User: Which surface of the target does this 93-residue minibinder cover? The target is small ribosomal subunit protein uS10 from Campylobacter jejuni.

Target: MERIRLKLKAYDHRVLDRTVAAIVEAVKRTGADIRGPIPMPTKIKRYTVLKSPHINKDSREQFEIRIHARMLDIVAATPDTVDSLTKLDLAPEVSVEVRAMGK

Starting binder: GPILEANKRAVREAVDPNRFGGDVDWILDVLAMVERDGDDEMLYAALDVLAEKASPAMRRALVDRLRERVREEGDPDLERLVERLVEAFRENG

Predicted structure:
Amino acid sequence: MERIRLKLKAYDHRVLDRTVAAIVEAVKRTGADIRGPIPMPTKIKRYTVLKSPHINKDSREQFEIRIHARMLDIVAATPDTVDSLTKLDLAPEVSVEVRAMGK
Amino acid sequence: GPILEANKRAVREAVDPNRFGGDVDWILDVLAMVERDGDDEMLYAALDVLAEKASPAMRRALVDRLRERVREEGDPDLERLVERLVEAFRENG
């Protein structure tokens, strides 16, 4: 196995960036190479709710949820690289999708 | 808006040949993501970077590899992406 893709998502960009840095450091210590990390487009979900069950439209509130994303590839991954990744204590706020990309 | 501009910047960075040149599959994966999930302005921001900075050899590699993916996957979004990529290179070549 030589190439692994990670897609990381979080609502808090500070937690996301710290997690990405930890992954990059761990991977580099095992001798594997990195593509990225690349900031992916931030997804925004918007919600409109009424603050009051009244007819006054001016009492509406709008909320935005921002989903920050990063993508990186690990190139020339070794068994030590995979072992290091499985042992990382990743913040539960970060969603990580892992895909083996083959060569 | 400011979110669109931030997304365009992220996409420009993701496909920059000076940072990740030679990794054709990486650049194509980013383009496919944007074609599927983004607006046309995000896609054009990426294509402009490639048209400006990709070498002729890299342009050929991108197009050839994308056509391979179209044959392998049969995805109409990828077929449209081929057309848009070729047109971007023609307009700036």

Reply: It covers a set of strands bearing the target's Arg3, Arg5, Arg35, Met71 and Asp73, and a largely nonpolar loop from Gly36 to Pro41. All structures and outcomes here are computed predictions, plausible but unconfirmed by experiment.

User: Tell me if W26I compromises binding.

Reply: It doesn't; predicted binding is far stronger. On the binder's second helix, Trp26 lies against the target's Arg5, Ile38, Met71 and Asp73, whereas isoleucine meets Arg35 and Ile38. The smaller hydrophobic side chain may fit this pose more easily. This variant becomes the working design, the basis for the next round.

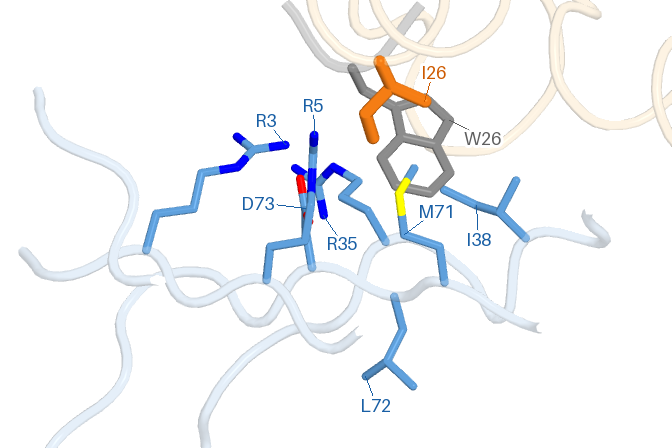
W26I is shown with the old side chain gray, the new one orange, and target residues including Arg35, Ile38 and Met71 blue. Each close-up shows one of several predicted models, with close polar atoms joined by dashes; only those that persist from model to model count as bonds in the text.

User: Does V34Y make this binder stickier to the target?

Reply: No, it is predicted to be much less sticky, and is dropped. Val34, on helix 2, has no steady partner. Tyrosine hydrogen-bonds to the target's Pro39 backbone and rests on Pro41, but the binder shifts, and its first helix loses the target's Ile44, Arg66 and Pro41. Those losses may outweigh the gain.

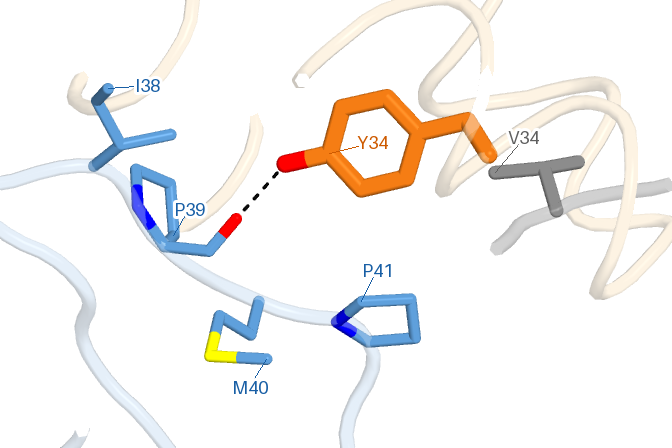
V34Y is shown beside target residues Ile38 to Pro41.

User: Will A32V let the binder engage the target more strongly?

Reply: No, less strongly, by prediction. Neither side chain at this helix 2 position holds steady contact with the target, so the contacts leave the decline unexplained. The binder keeps Ala32.

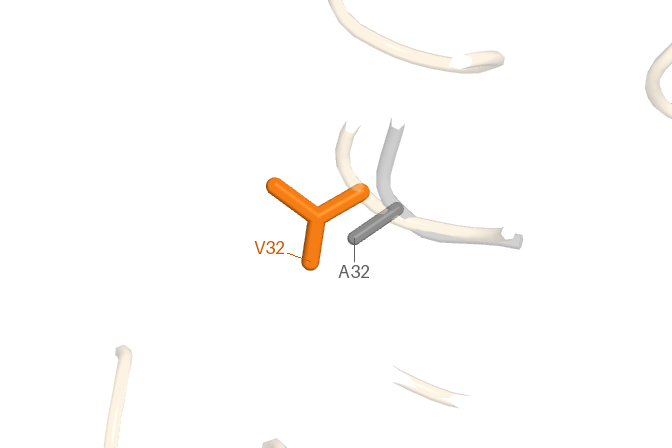
A32V is shown with no target residue close enough to draw.

User: Does the binder bind the target better with F20Y/I26W/V34Y?

Reply: Yes, modelled binding is better, and this becomes the working design. The binder's loop residue 20 trades the target's Gly36, Ile38 and Pro39 for Arg35. Restored Trp26 spreads over the target's Arg35, Gly36, Ile38, Met71 and Asp73, while Tyr34 again bonds to the Pro39 backbone. The pose shifts, and binder Asp23 gains a salt bridge to Arg35. Tryptophan and tyrosine each fare poorly in the earlier setting, so the substitutions seem to depend on one another.

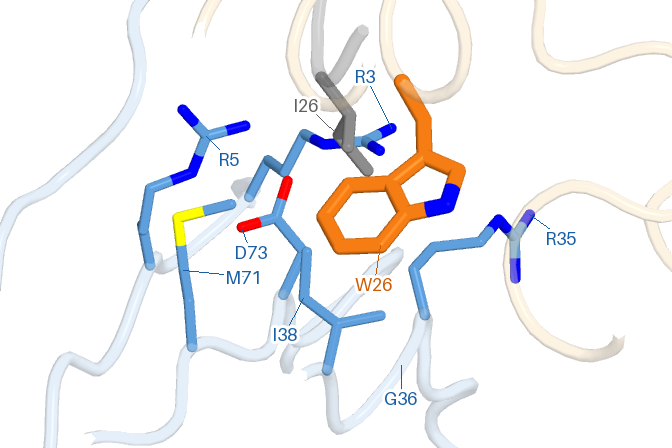
I26W is shown among target residues including Arg35, Ile38, Met71 and Asp73.

User: How does M42F affect recognition of the target?

Reply: Predicted recognition looks essentially the same. Met42, on binder helix 3, has no lasting contact, while phenylalanine reaches the target's Pro39. Binder Met33 also gains the target's Ile38 as Trp26 loses it, perhaps an even exchange. Met42 stays.

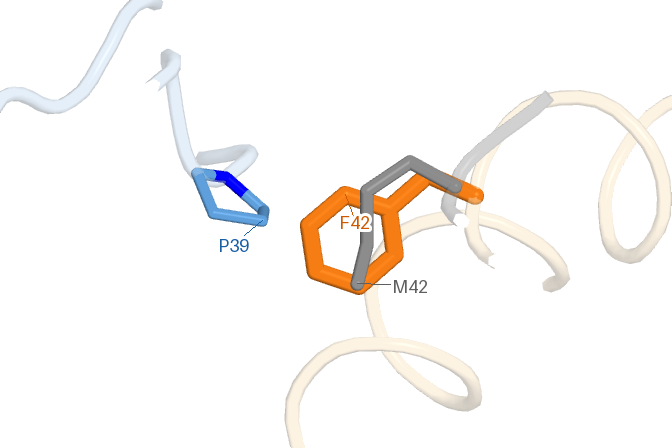
M42F is shown near the target's Pro39.

User: Would R12L/M33W likely compromise the binder's hold?

Reply: Yes, a weaker hold is expected, so neither is kept. Position 12 on helix 1 stays off the target. On helix 2, tryptophan keeps methionine's contacts with the target's Met40 and Met71 but swaps Pro41 for Arg5 and Ile38. Binder Trp26 loses Met71, which suggests crowding, though neither substitution is isolated.

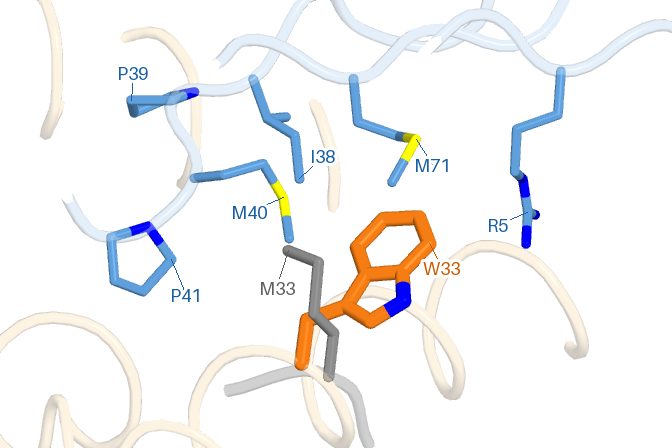
M33W is shown with target residues including Arg5, Ile38, Met40 and Met71.

User: Tell me if W26F/D29Q compromises binding.

Reply: Yes, predicted binding is severely compromised. The smaller ring at 26 lets go of the target's Gly36 and Ile38. On helix 2, glutamine still lies against the target's Arg5 and reaches Met71, but lacks the charge behind Asp29's salt bridge to Arg5. Either loss could matter, and the pair is set aside.

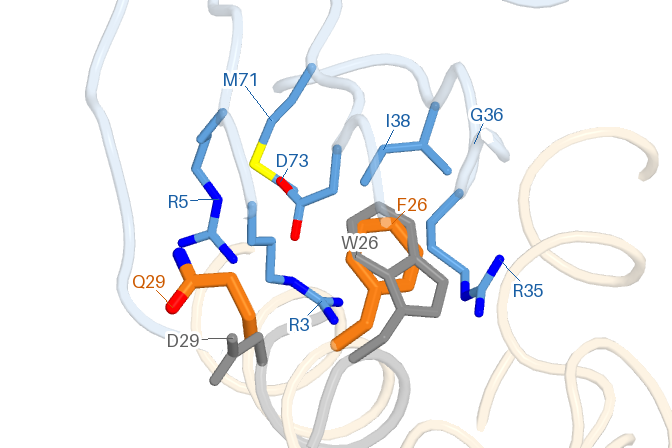
W26F/D29Q is shown with target residues including Arg5, Arg35 and Met71.

User: Does N7L/V11W/D37Y make the binder stickier?

Reply: No, far less sticky in the prediction. On helix 1, positions 7 and 11 both keep the target's Pro39, with leucine adding Arg70 and tryptophan adding Ile38. On helix 2, Tyr37 touches the target's Pro41 just as aspartate does. These contacts don't account for the drop, and none of the three is retained.

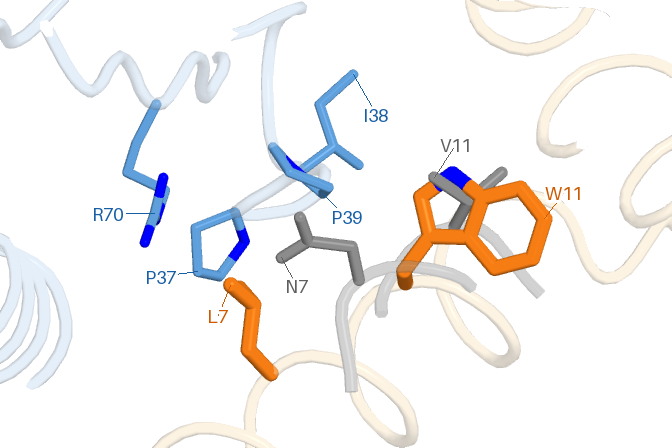
N7L/V11W is shown beside the target's Pro37, Ile38, Pro39 and Arg70.

User: Will W26F alone let the binder engage more strongly?

Reply: No, it is expected to engage about as strongly, so Trp26 stays. Phenylalanine gives up the target's Gly36 and Ile38 but still covers Arg35, Met71 and Asp73, which apparently suffices. This points to D29Q, and probably its lost salt bridge, as the trouble in W26F/D29Q.

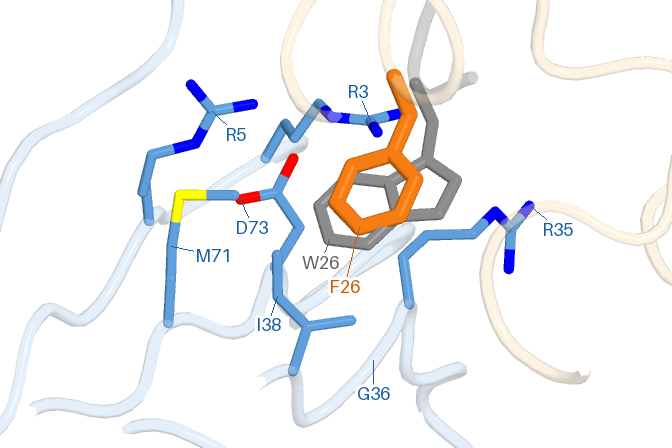
W26F is shown with target residues including Arg35, Met71 and Asp73.

User: Does it bind better with Y20F/W26F/V30L?

Reply: No, computed binding is about the same. Binder residue 20 meets the target's Arg35 with or without its hydroxyl, and Phe26 covers most of tryptophan's patch. On helix 2, leucine sits against the target's Ile38 as Val30 does. These conservative changes seem to preserve the packing, and the working design stands.

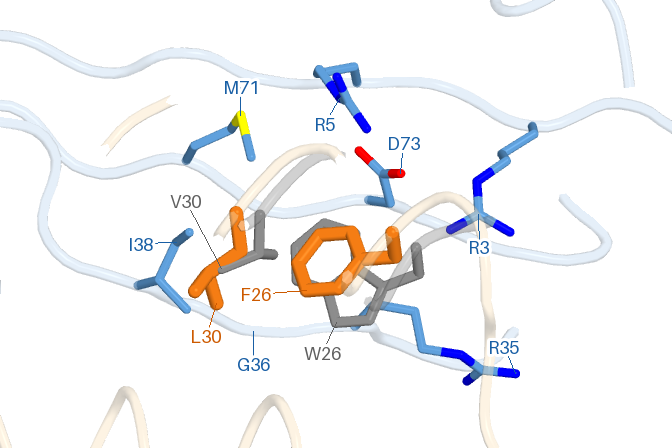
W26F/V30L is shown with target residues including Arg35, Ile38 and Met71.

User: Could you help me understand the effect of A10V/D29W on recognition?

Reply: Recognition is predicted to suffer greatly, and both are discarded. On helix 1, valine settles on the target's Pro39, which Ala10 only grazes. Trp29 lies against the target's Arg5 and Met71 but cannot form aspartate's salt bridge, and binder Trp26 loses Met71. The missing charge is a plausible cause, though valine may contribute.

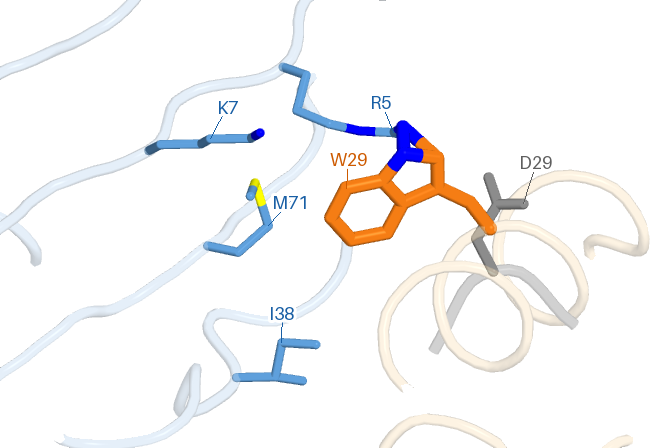
D29W is shown with the target's Arg5, Lys7, Ile38 and Met71.

User: Would A14F/Y20N/D23E likely compromise the hold?

Reply: Unlikely; the modelled hold stays about the same. On helix 1, phenylalanine covers the target's Gly36 to Ile38, a stretch Ala14 hardly reaches. Asn20 replaces ring packing on the target's Arg35 with a backbone hydrogen bond, and Glu23 preserves the salt bridges to Arg3 and Arg35. Gains and losses may cancel, and none is carried forward.

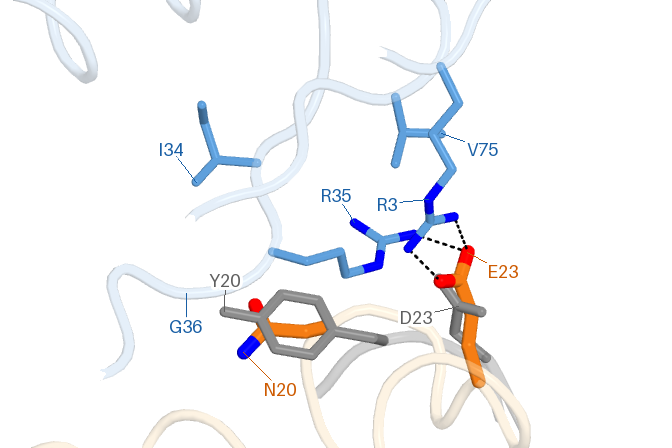
Y20N/D23E is shown with target residues including Arg3, Arg35 and Gly36.

User: Tell me if W26Q/M42K compromises binding.

Reply: Yes, predicted binding is far worse, and the pair is rejected. The binder cannot be placed reliably, so its new contacts are unknown. Polar glutamine may be a poor replacement for a ring spanning the target's Arg35, Ile38 and Met71, but lysine at the previously uninvolved position 42 could also be responsible.

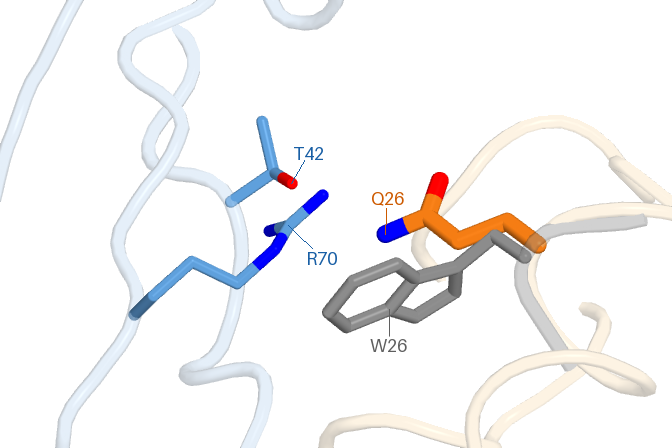
W26Q is shown with the old binder laid onto the new pose, near the target's Thr42 and Arg70.

User: Does W26F/V30T/M33W make the binder stickier?

Reply: No, it is computed to be less sticky, and is not kept. Phe26 retains tryptophan's partners, Thr30 brings a polar group to valine's place against the target's Ile38, and Trp33 again exchanges the target's Pro41 for Arg5 and Ile38. Since W26F alone is neutral, suspicion falls on the other two.

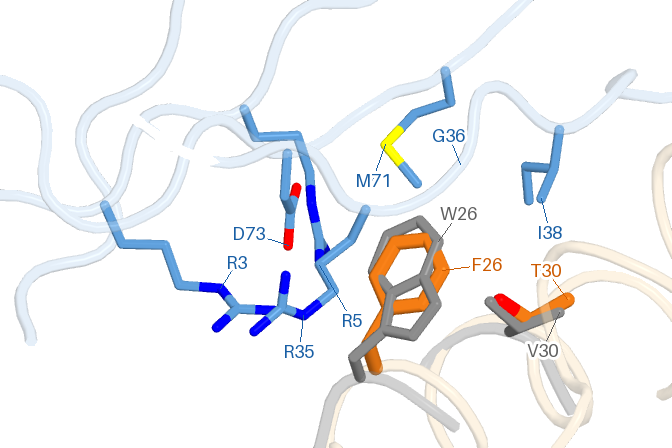
W26F/V30T is shown with target residues including Arg35, Ile38 and Met71.

User: Will I3E/D37K let the binder engage more strongly?

Reply: Yes, slightly more strongly in the prediction, and both join the working design. On helix 1, Ile3 has no steady partner, while glutamate brushes the target's His13. Lys37 keeps aspartate's contact with the target's Pro41, which binder Asp39 now also touches, though Trp26 loses Ile38. The small gain can't be assigned to either substitution.

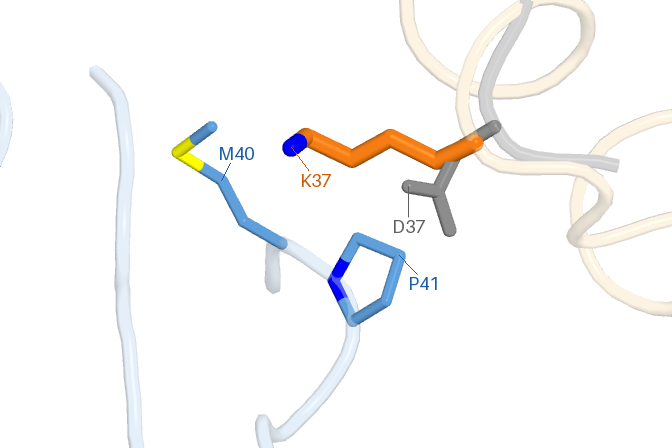
D37K is shown beside the target's Met40 and Pro41.

User: Does the binder bind better with D29V?

Reply: No, predicted binding is worse. Valine still touches the target's Arg5 but forfeits the salt bridge, and a new one between binder Asp25 and the target's Lys103 apparently fails to compensate. This lone substitution supports a need for negative charge at position 29, so Asp29 stays.

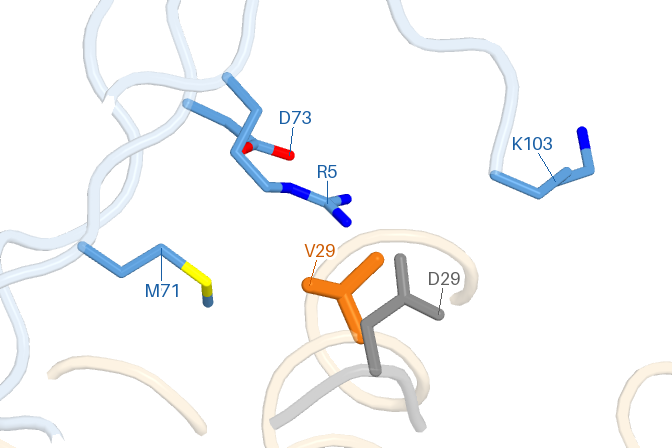
D29V is shown with the target's Arg5, Met71, Asp73 and Lys103.

User: I wonder what L4A/K8L/E83R does to recognition.

Reply: Modelled recognition is essentially unchanged. Binder positions 4 and 8 on helix 1 and 83 on helix 5 lack steady target contact before and after, which may be why. Binder Glu3 gains a hydrogen bond to the target's His68 without evident benefit, and the set is left out.

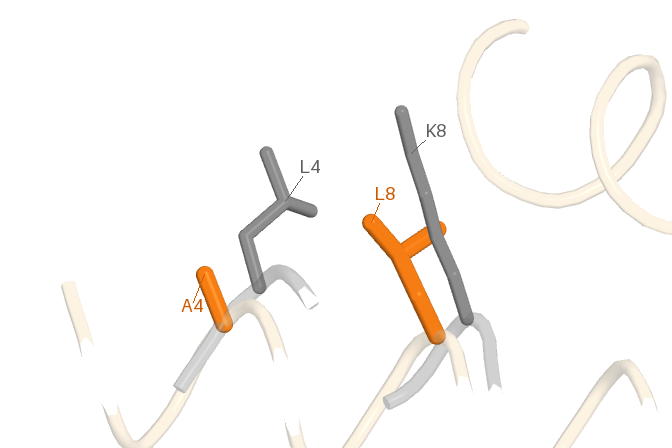
L4A/K8L is shown with no target residue near enough to draw.

User: Would D25E likely compromise the hold?

Reply: Unlikely; the predicted hold stays about the same. Neither acid at this helix 2 position engages the target steadily, and the charge is conserved. The binder keeps Asp25.

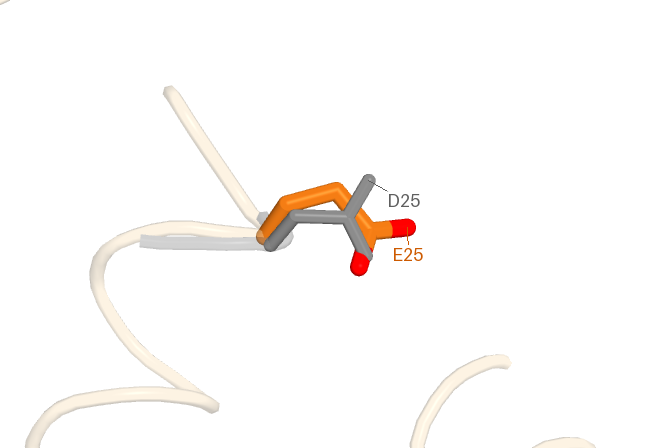
D25E is shown with no target residue within drawing range.

User: Which design is best overall, and what does this target want from a binder?

Reply: The best carries I3E/F20Y/V34Y/D37K and is predicted to bind far better than the start, with a confidently modelled interface.

Its sequence: GPELEANKRAVREAVDPNRYGGDVDWILDVLAMYERKGDDEMLYAALDVLAEKASPAMRRALVDRLRERVREEGDPDLERLVERLVEAFRENG

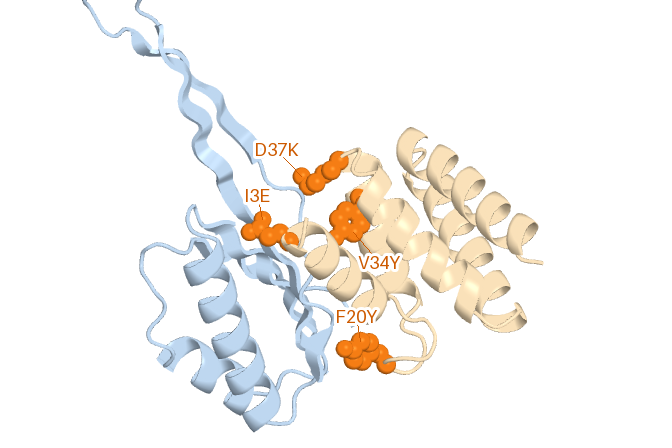
The whole final complex is shown with the target pale blue, the binder pale orange, and side chains that differ from the start as orange spheres.

The predictions favor acidic side chains facing the target's arginines: binder Asp29 against Arg5, and aspartate or glutamate at 23 against Arg3 and Arg35. In the final pose they favor tryptophan or phenylalanine at 26, over the target's Arg35, Met71 and Asp73, although isoleucine does much better in the starting design. Binder Tyr20 also leans on Arg35 but appears replaceable.

Along the target's loop, they favor moderately sized nonpolar residues, with binder Val11 on Pro39, Val30 on Ile38 and Met33 on Met40. Binder Asn7 also meets Pro39, and Lys37 and Asp39 rest on Pro41. Binder Tyr34 bonds to the Pro39 backbone, but features in a gain only alongside Tyr20 and Trp26.

They argue most clearly against removing the charge at binder position 29. From combined substitutions only, they also disfavor glutamine at 26, tryptophan at 33, and added bulk at 7, 11 and 37 together, even where larger side chains touch more of the target.